Mutations of a helical minibinder directed at ribosomal protein uL23

The target is uL23, a protein of the large ribosomal subunit, from Candidatus Gottesmanbacteria. The binding site combines a strand near its N terminus, neighbouring helical residues and a loop near its C terminus.

Target sequence: MIQQSLVLKKPVITEKSINDAARGVYTFEVDVKADKNIIRKTINEMFNVHVTKITTVRIKGKKRSAGKKRIAVFQPDRKKARVRLKSGEKISLFEVGQTK

Starting minibinder, 86 residues: SYLERKIERLLKEFLRLIKKLARVAKSERVKRLARKKMVIHKNIRRSFEKLKKSGKSKAAKERMMRFIIAHLEELIKLTREVIRAQ

Folding the sequences together gives this model.
């Protein structure tokens, strides 16, 4: 069982994820072992919001040769979660604002 | 507290880097990026101040502060990379 304090690792910050935030969709890197239910609960509690849809993707780690001597370097699996919030709700940490 | 002081230091560093990015930007695209980062900086500060005033438990506040720190550290890293590319 995963403690809630360990579920959200960091936000994913790219031009795509920032643009998605304007559409109410937010992207996080999460603990690989976290399922959708614990991710939803953690986000709802931390940000006082209501997640209506969540999609997760596991990104496989890989062995790769490091340097010219072909020394294997293991990159661990990662997991991303894309979440949609209830209409009108926002997570201000990701907002870029709109000029009106 | 330690986490609050770290967030303050990171907020100041992020602001410094955003201003530097605006000064060295060579294209309108990068200037717009600096403006977007400034809005993000303001929103993080606002969220941090709201968190400090909230009635959340100490553990809940610390969880959020650690997330804010991770967010700021990633923003700072990315901003330094863009500055270097100018």
């Amino acid at each position: 069982m995963i403690q809630q304090s360990l579920v959200l690792k960091k936000p994913v910050i790219t031009e795509k994820s920032i643009n998605d935030a304007a559409r109410g969709v937010y992207t996080f890197e999460v603990d690989v072992k976290a399922d959708k239910n614990i991710i939803r609960k953690t986000i709802n509690e931390m940000f006082n919001v209501h997640v209506t849809k969540i999609t997760t993707v596991r990104i496989k780690g890989k062995k790769r040769s490091a340097g010219k001597k072909r020394i294997a370097v293991f990159q661990p699996d990662r997991k991303k979660a894309r979440v949609r919030l209830k209409s009108g709700e926002k997570i201000s940490l990701f907002e870029v604002g709109q000029t009106k | 507290s330690y986490l609050e002081r770290k967030i303050e230091r990171l907020l100041k560093e992020f602001l410094r880097l955003i201003k530097k990015l605006a000064r060295v930007a060579k294209s309108e695209r990068v200037k717009r990026l600096a403006r977007k980062k400034m809005v993000i900086h303001k929103n993080i500060r606002r969220s941090f101040e709201k968190l400090k005033k909230s009635g959340k438990s100490k553990a809940a506040k610390e969880r959020m502060m650690r997330f804010i720190i991770a967010h700021l550290e990633e923003l700072i890293k990315l901003t330094r990379e863009v500055i270097r590319a100018q």

All structures and binding outcomes described here are computed predictions, and none comes from an experiment.

In the starting complex, binder helix 3 crosses a nonpolar patch that includes target P11, I13, F28, M46, F47, L93 and F94, bordered by the charged K10 and E45. Binder helix 2 follows the target loop from S92 to V96. Each variant is made from, and compared with, the best design so far, called the parent. All mutations are in the binder.

(1) I68->F + L78->K greatly reduces predicted binding. In the parent, these helix 3 residues rest on target L93 and I13, respectively, whereas the variant has no reliable bound position. The ring may crowd L93, or lysine may be a poor partner for I13, but the effects cannot be separated.

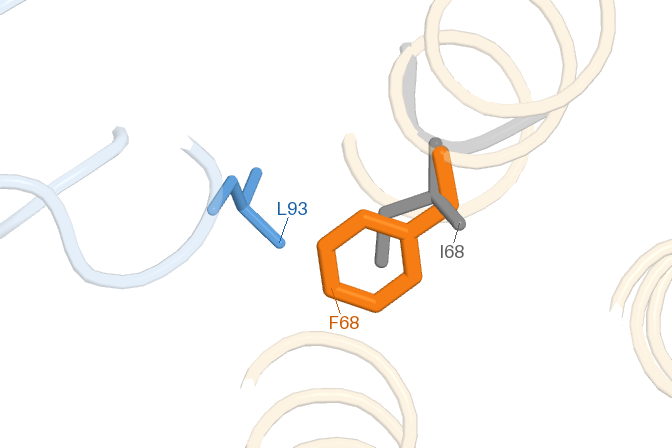
Binder I68->F beside target L93, with the old side chain in gray, the new one in orange and the target in blue. These views use one predicted model apiece and draw its polar contacts as dashes; the text counts only contacts that most of the models share.

(2) K56->V + L78->F scores far below the parent. Binder loop position 56 loses its glancing contact with target E45 and M46. F78 keeps target I13 and also reaches T14, E15 and I18, while binder H71 loses I13. Further contacts appear, including a hydrogen bond from binder K36 to target N19, so a wider footprint need not mean a better predicted fit.

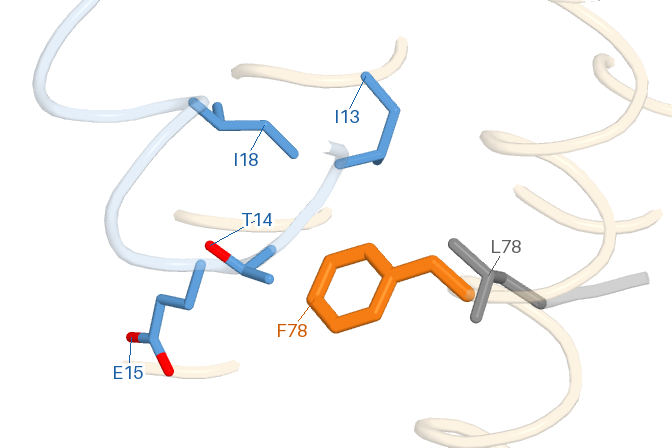
L78->F with target I13, T14, E15 and I18.

(3) V39->L + S47->F is less likely to bind, by the model. On helix 2, L39 meets target V96 as valine does. Binder F47 trades a hydrogen bond to target S92 for packing against target F47 and L93, and binder M64 loses its contact with target F47. The missing polar link is one plausible cost.

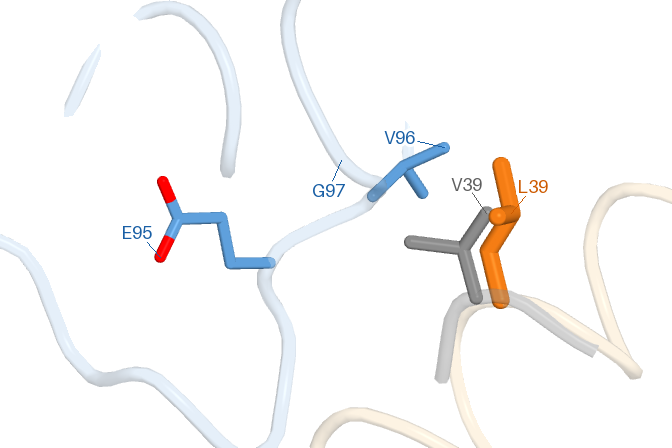
V39->L with target E95, V96 and G97.

(4) With R63->K + F67->Y, predicted binding is sharply reduced. In the parent's helix 3, R63 lies against target S5 and M46 and forms a salt bridge with E45. Binder F67 sits among target L8, K10, P11, F28, M46, F47, L93 and F94. The model cannot place the variant with confidence, and either mutation could contribute.

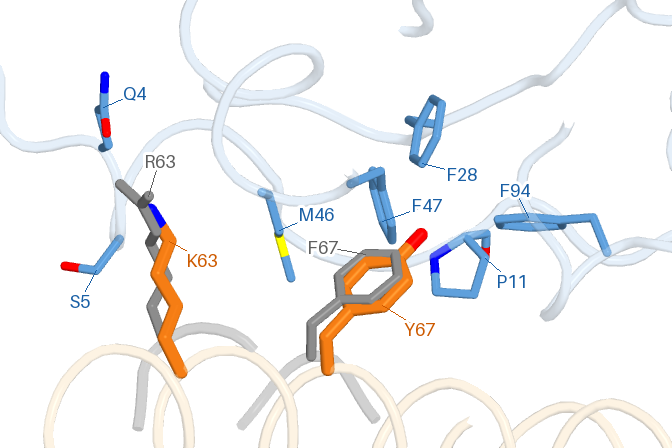
R63->K + F67->Y with target S5, P11, F28, M46, F47 and F94.

(5) K56->M + H71->E is much less likely to bind, by the model, and yields no dependable complex. Binder K56 only grazes the target, but H71 on helix 3 contacts target P11, I13 and F94 and hydrogen-bonds to the L93 backbone. A carboxylate would probably be costly to bury in these nonpolar surroundings.

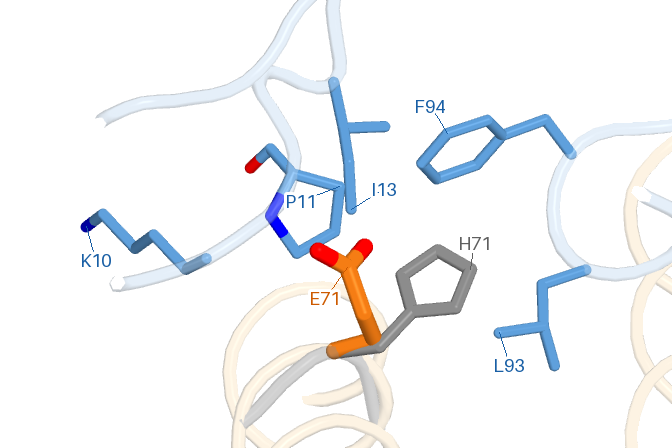
H71->E overlaid on the parent's pose, with target P11, I13, L93 and F94.

(6) R63->M scores below the parent. Methionine keeps the contact with target M46 but gives up S5 and the salt bridge to E45. This edge of the site appears to suit arginine, which combines a long aliphatic stem with a polar tip.

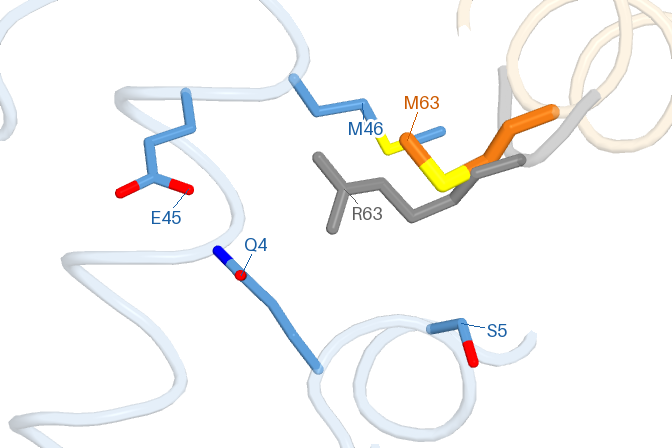
R63->M with target Q4, S5, E45 and M46.

(7) K36->L + R63->E reduces predicted binding. On helix 2, L36 only brushes target V96, against which the lysine lies. E63 gains a hydrogen bond to the target S5 backbone but loses M46 and E45, and binder H71 loses target F94. Repulsion between the new glutamate and target E45 may play a part.

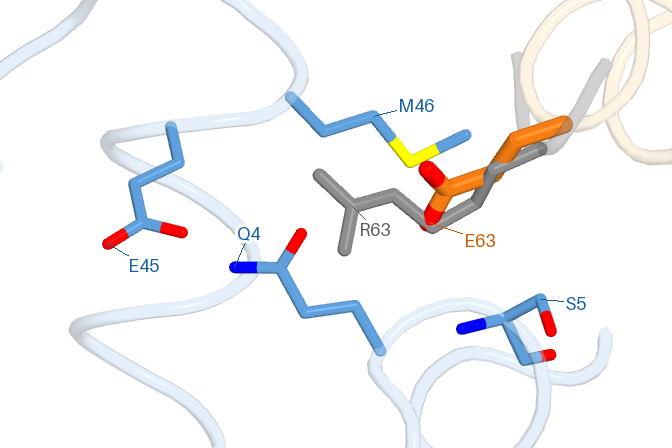
R63->E with target Q4, S5, E45 and M46.

(8) I44->F + H71->L falls far below the parent, and its bound arrangement is uncertain. Binder I44, on helix 2, and H71 both meet target L93 in the parent. Phenylalanine adds bulk there, while leucine lacks histidine's flat ring and polar nitrogens. Either change could upset the fit against the target loop.

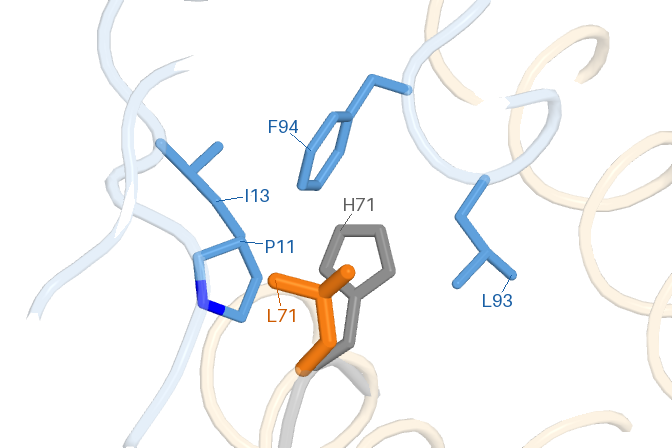
H71->L overlaid on the parent's pose, with target P11, I13, L93 and F94.

(9) F67->Y alone greatly reduces predicted binding. As in variant 4, no reliable complex emerges, so this mutation is enough for a large loss. Tyrosine adds only a hydroxyl, which suggests that the pocket around target P11, F28 and F94 lacks either room or a hydrogen-bond partner for it.

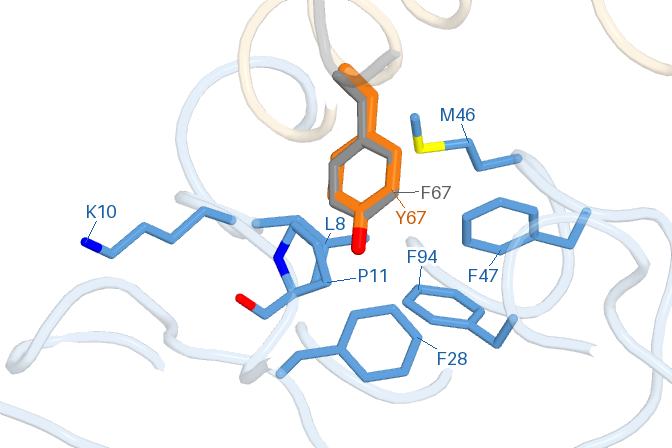
F67->Y with target L8, K10, P11, F28, M46, F47 and F94.

(10) K56->F + A70->W makes binding far less likely, by the model. The parent's small A70, on helix 3, lies against target K10, while binder K56 is peripheral. Tryptophan may be too large for this close approach, although the variant has no trustworthy pose in which to check.

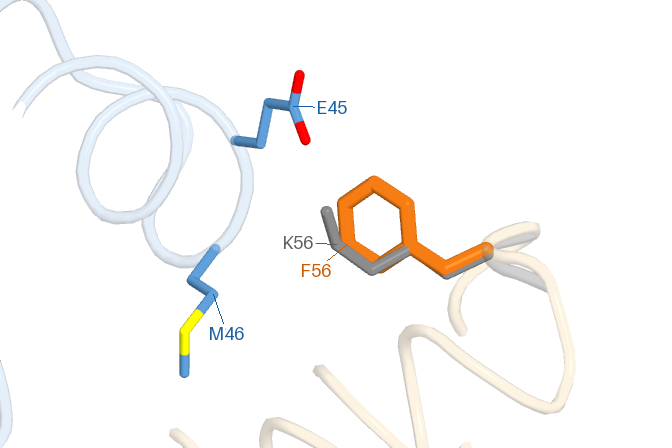
K56->F overlaid on the parent's pose, with target E45 and M46.

(11) V39->F + S47->N improves predicted binding. Where serine has a hydrogen bond to target S92, N47 keeps that link, bonds to the backbone of S92 and L93, and packs against both. Binder N43 gains bonds to the same stretch of backbone, while binder H71 loses its bond to L93. F39 only skims target V96. The contacts point to the two amides, which can both donate and accept hydrogen bonds, but neither mutation is tested alone. Both are carried forward in the new parent.

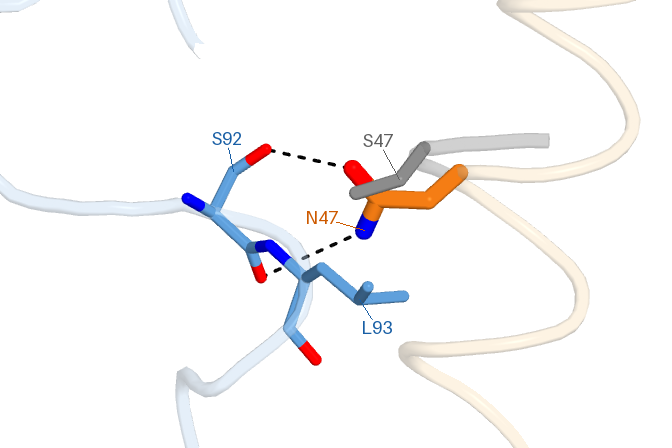
S47->N with target S92 and L93.

(12) K50->Q + R63->M scores far below the new parent. Position 50, on helix 2, has no persistent target contact before or after. M63 touches target S5 and M46, as does R63, which shows no salt bridge in this parent. Binder F39 gains contact with target E95, and binder N43 loses its bond to the L93 backbone, perhaps reflecting a shift along the loop.

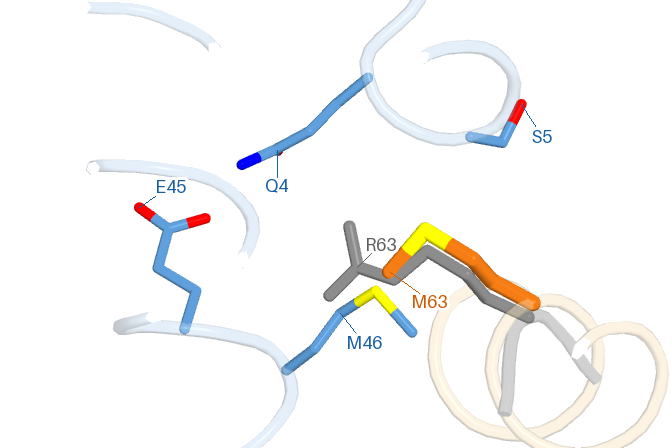
R63->M near target Q4, S5, E45 and M46.

(13) For E8->D + R63->M, predicted binding is greatly reduced. Position 8, on helix 1, does not engage the target with either side chain, and M63 retains target S5 and M46. The contacts do not explain the loss.

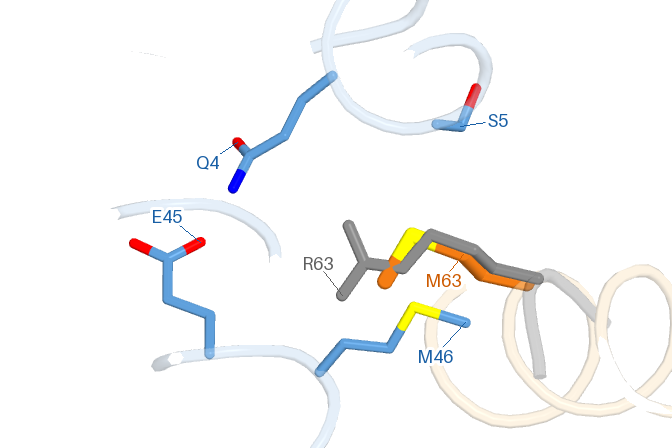
Target Q4, S5, E45 and M46 around R63->M.

(14) N43->F is far less likely to bind, by the model, which finds no convincing placement for it. In the parent, this helix 2 asparagine hydrogen-bonds to the backbone of target S92, L93 and E95. A phenyl ring cannot make those bonds, and its bulk may also push the loop away.

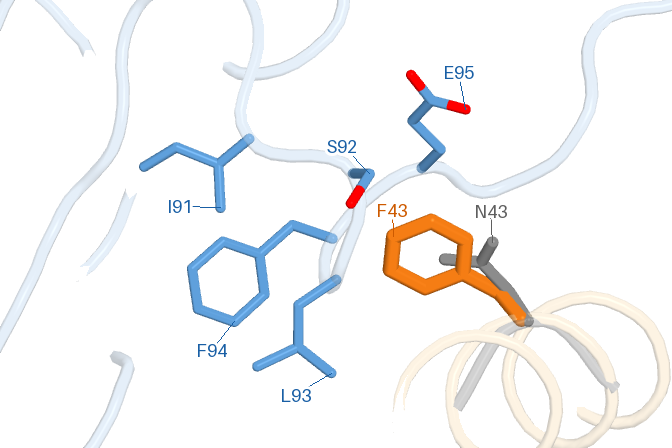
N43->F overlaid on the parent's pose, with target I91 through E95.

(15) R45->K + R63->M scores below the parent. Binder position 45, on helix 2, makes no lasting target contact, and M63 again meets target S5 and M46. Every variant containing R63->M scores below its parent, which suggests a preference for arginine that the E45 salt bridge cannot fully explain.

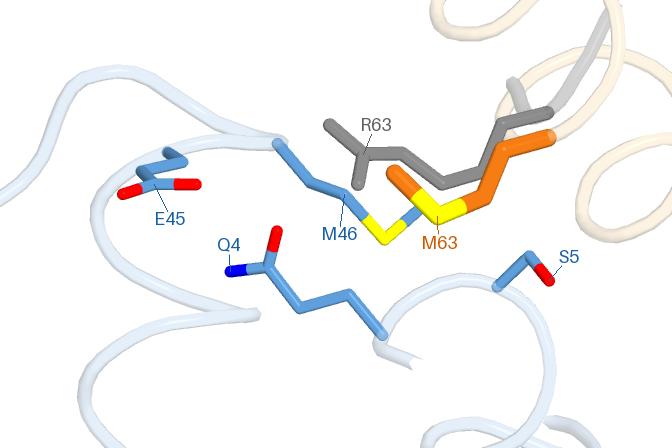
R63->M beside target Q4, S5, E45 and M46.

(16) M64->E + A70->S strongly reduces predicted binding and leaves the complex poorly defined. In the parent's helix 3, M64 covers target M46 and F47, and A70 meets target K10. Both mutations put polar groups at packing positions, where shedding water is probably costly, but their separate effects are unknown.

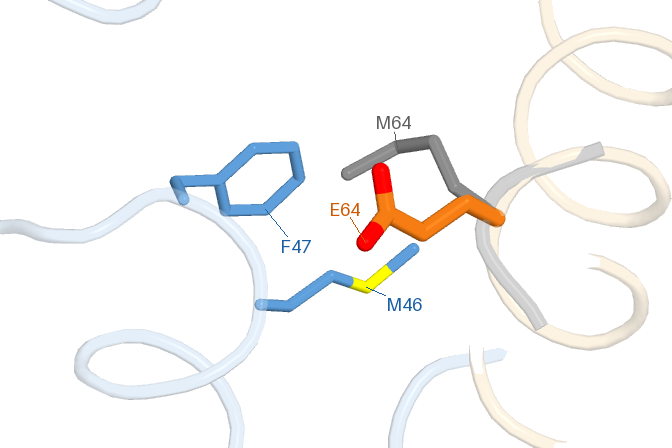
M64->E with target M46 and F47.

(17) L75->E scores above the parent. On helix 3, glutamate keeps leucine's contact with target I13, presumably through its methylene groups, while binder H71 ceases to pack against target I13 and L93. The carboxylate may sit comfortably in solvent, but no new contact accounts for the gain. The mutation is carried forward.

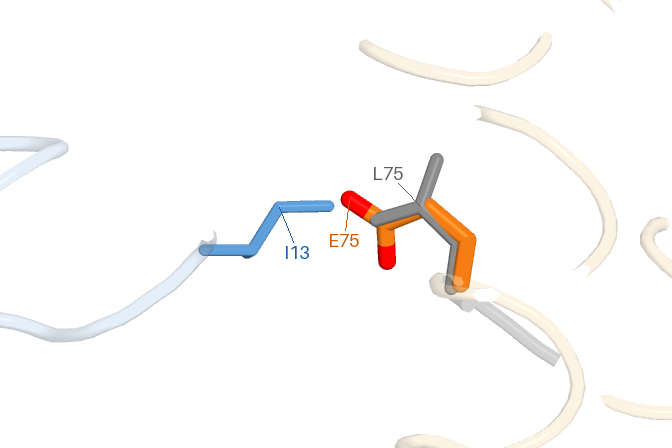
L75->E with target I13.

(18) H71->E alone makes binding much less likely, by the model. Histidine lies against target P11 and F94 in this parent, and the glutamate variant cannot be positioned reliably. Since the bond from H71 to the target L93 backbone is already absent, lost ring packing or a buried charge is the likelier cause, consistent with variants 5 and 8.

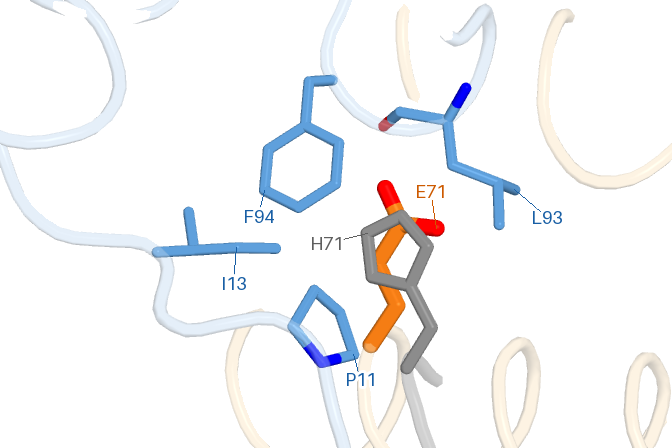
H71->E with target P11, I13, L93 and F94.

The best design overall is variant 17, which carries V39->F + S47->N + L75->E. It scores far above the starting design, and its interface is predicted with confidence.

Final sequence: SYLERKIERLLKEFLRLIKKLARVAKSERVKRLARKKMFIHKNIRRNFEKLKKSGKSKAAKERMMRFIIAHLEEEIKLTREVIRAQ

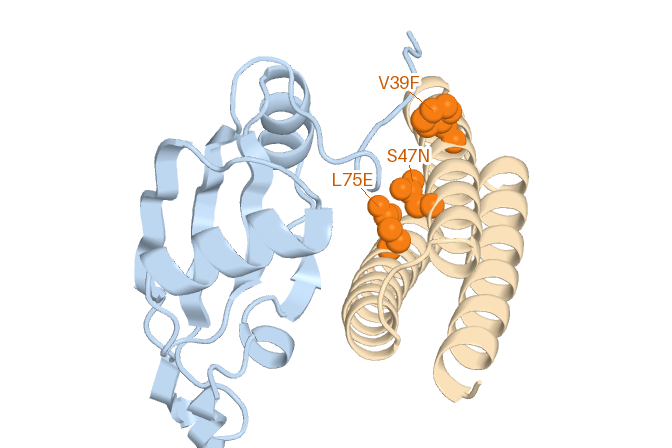
The final complex, with the target in pale blue, the binder in pale orange and side chains that differ from the start as orange spheres.

Against this target, the predictions favor one helix that covers the nonpolar patch and another that hydrogen-bonds to the C-terminal loop. On binder helix 3, they favor phenylalanine at 67 in the central pocket, histidine at 71 against target P11 and F94, and arginine at 63 beside target S5 and M46. Nonpolar M64, I68 and L78 and a small A70 complete this face, although each is mutated only alongside another position. Binder E74, never varied, forms a salt bridge with target K10, and glutamate is preferred to leucine at 75.

On binder helix 2, the favored design has asparagines at 43 and 47 bonding to the target backbone between S92 and E95, with F39 and I40 against target V96. The predictions argue against a hydroxyl on the ring at 67, a negative charge at 71, methionine at 63 and phenylalanine at 43. With less certainty, because the evidence comes from paired mutations, they also disfavor aromatic bulk at 44, 47, 68, 70 and 78, and acidic side chains at 63 and 64.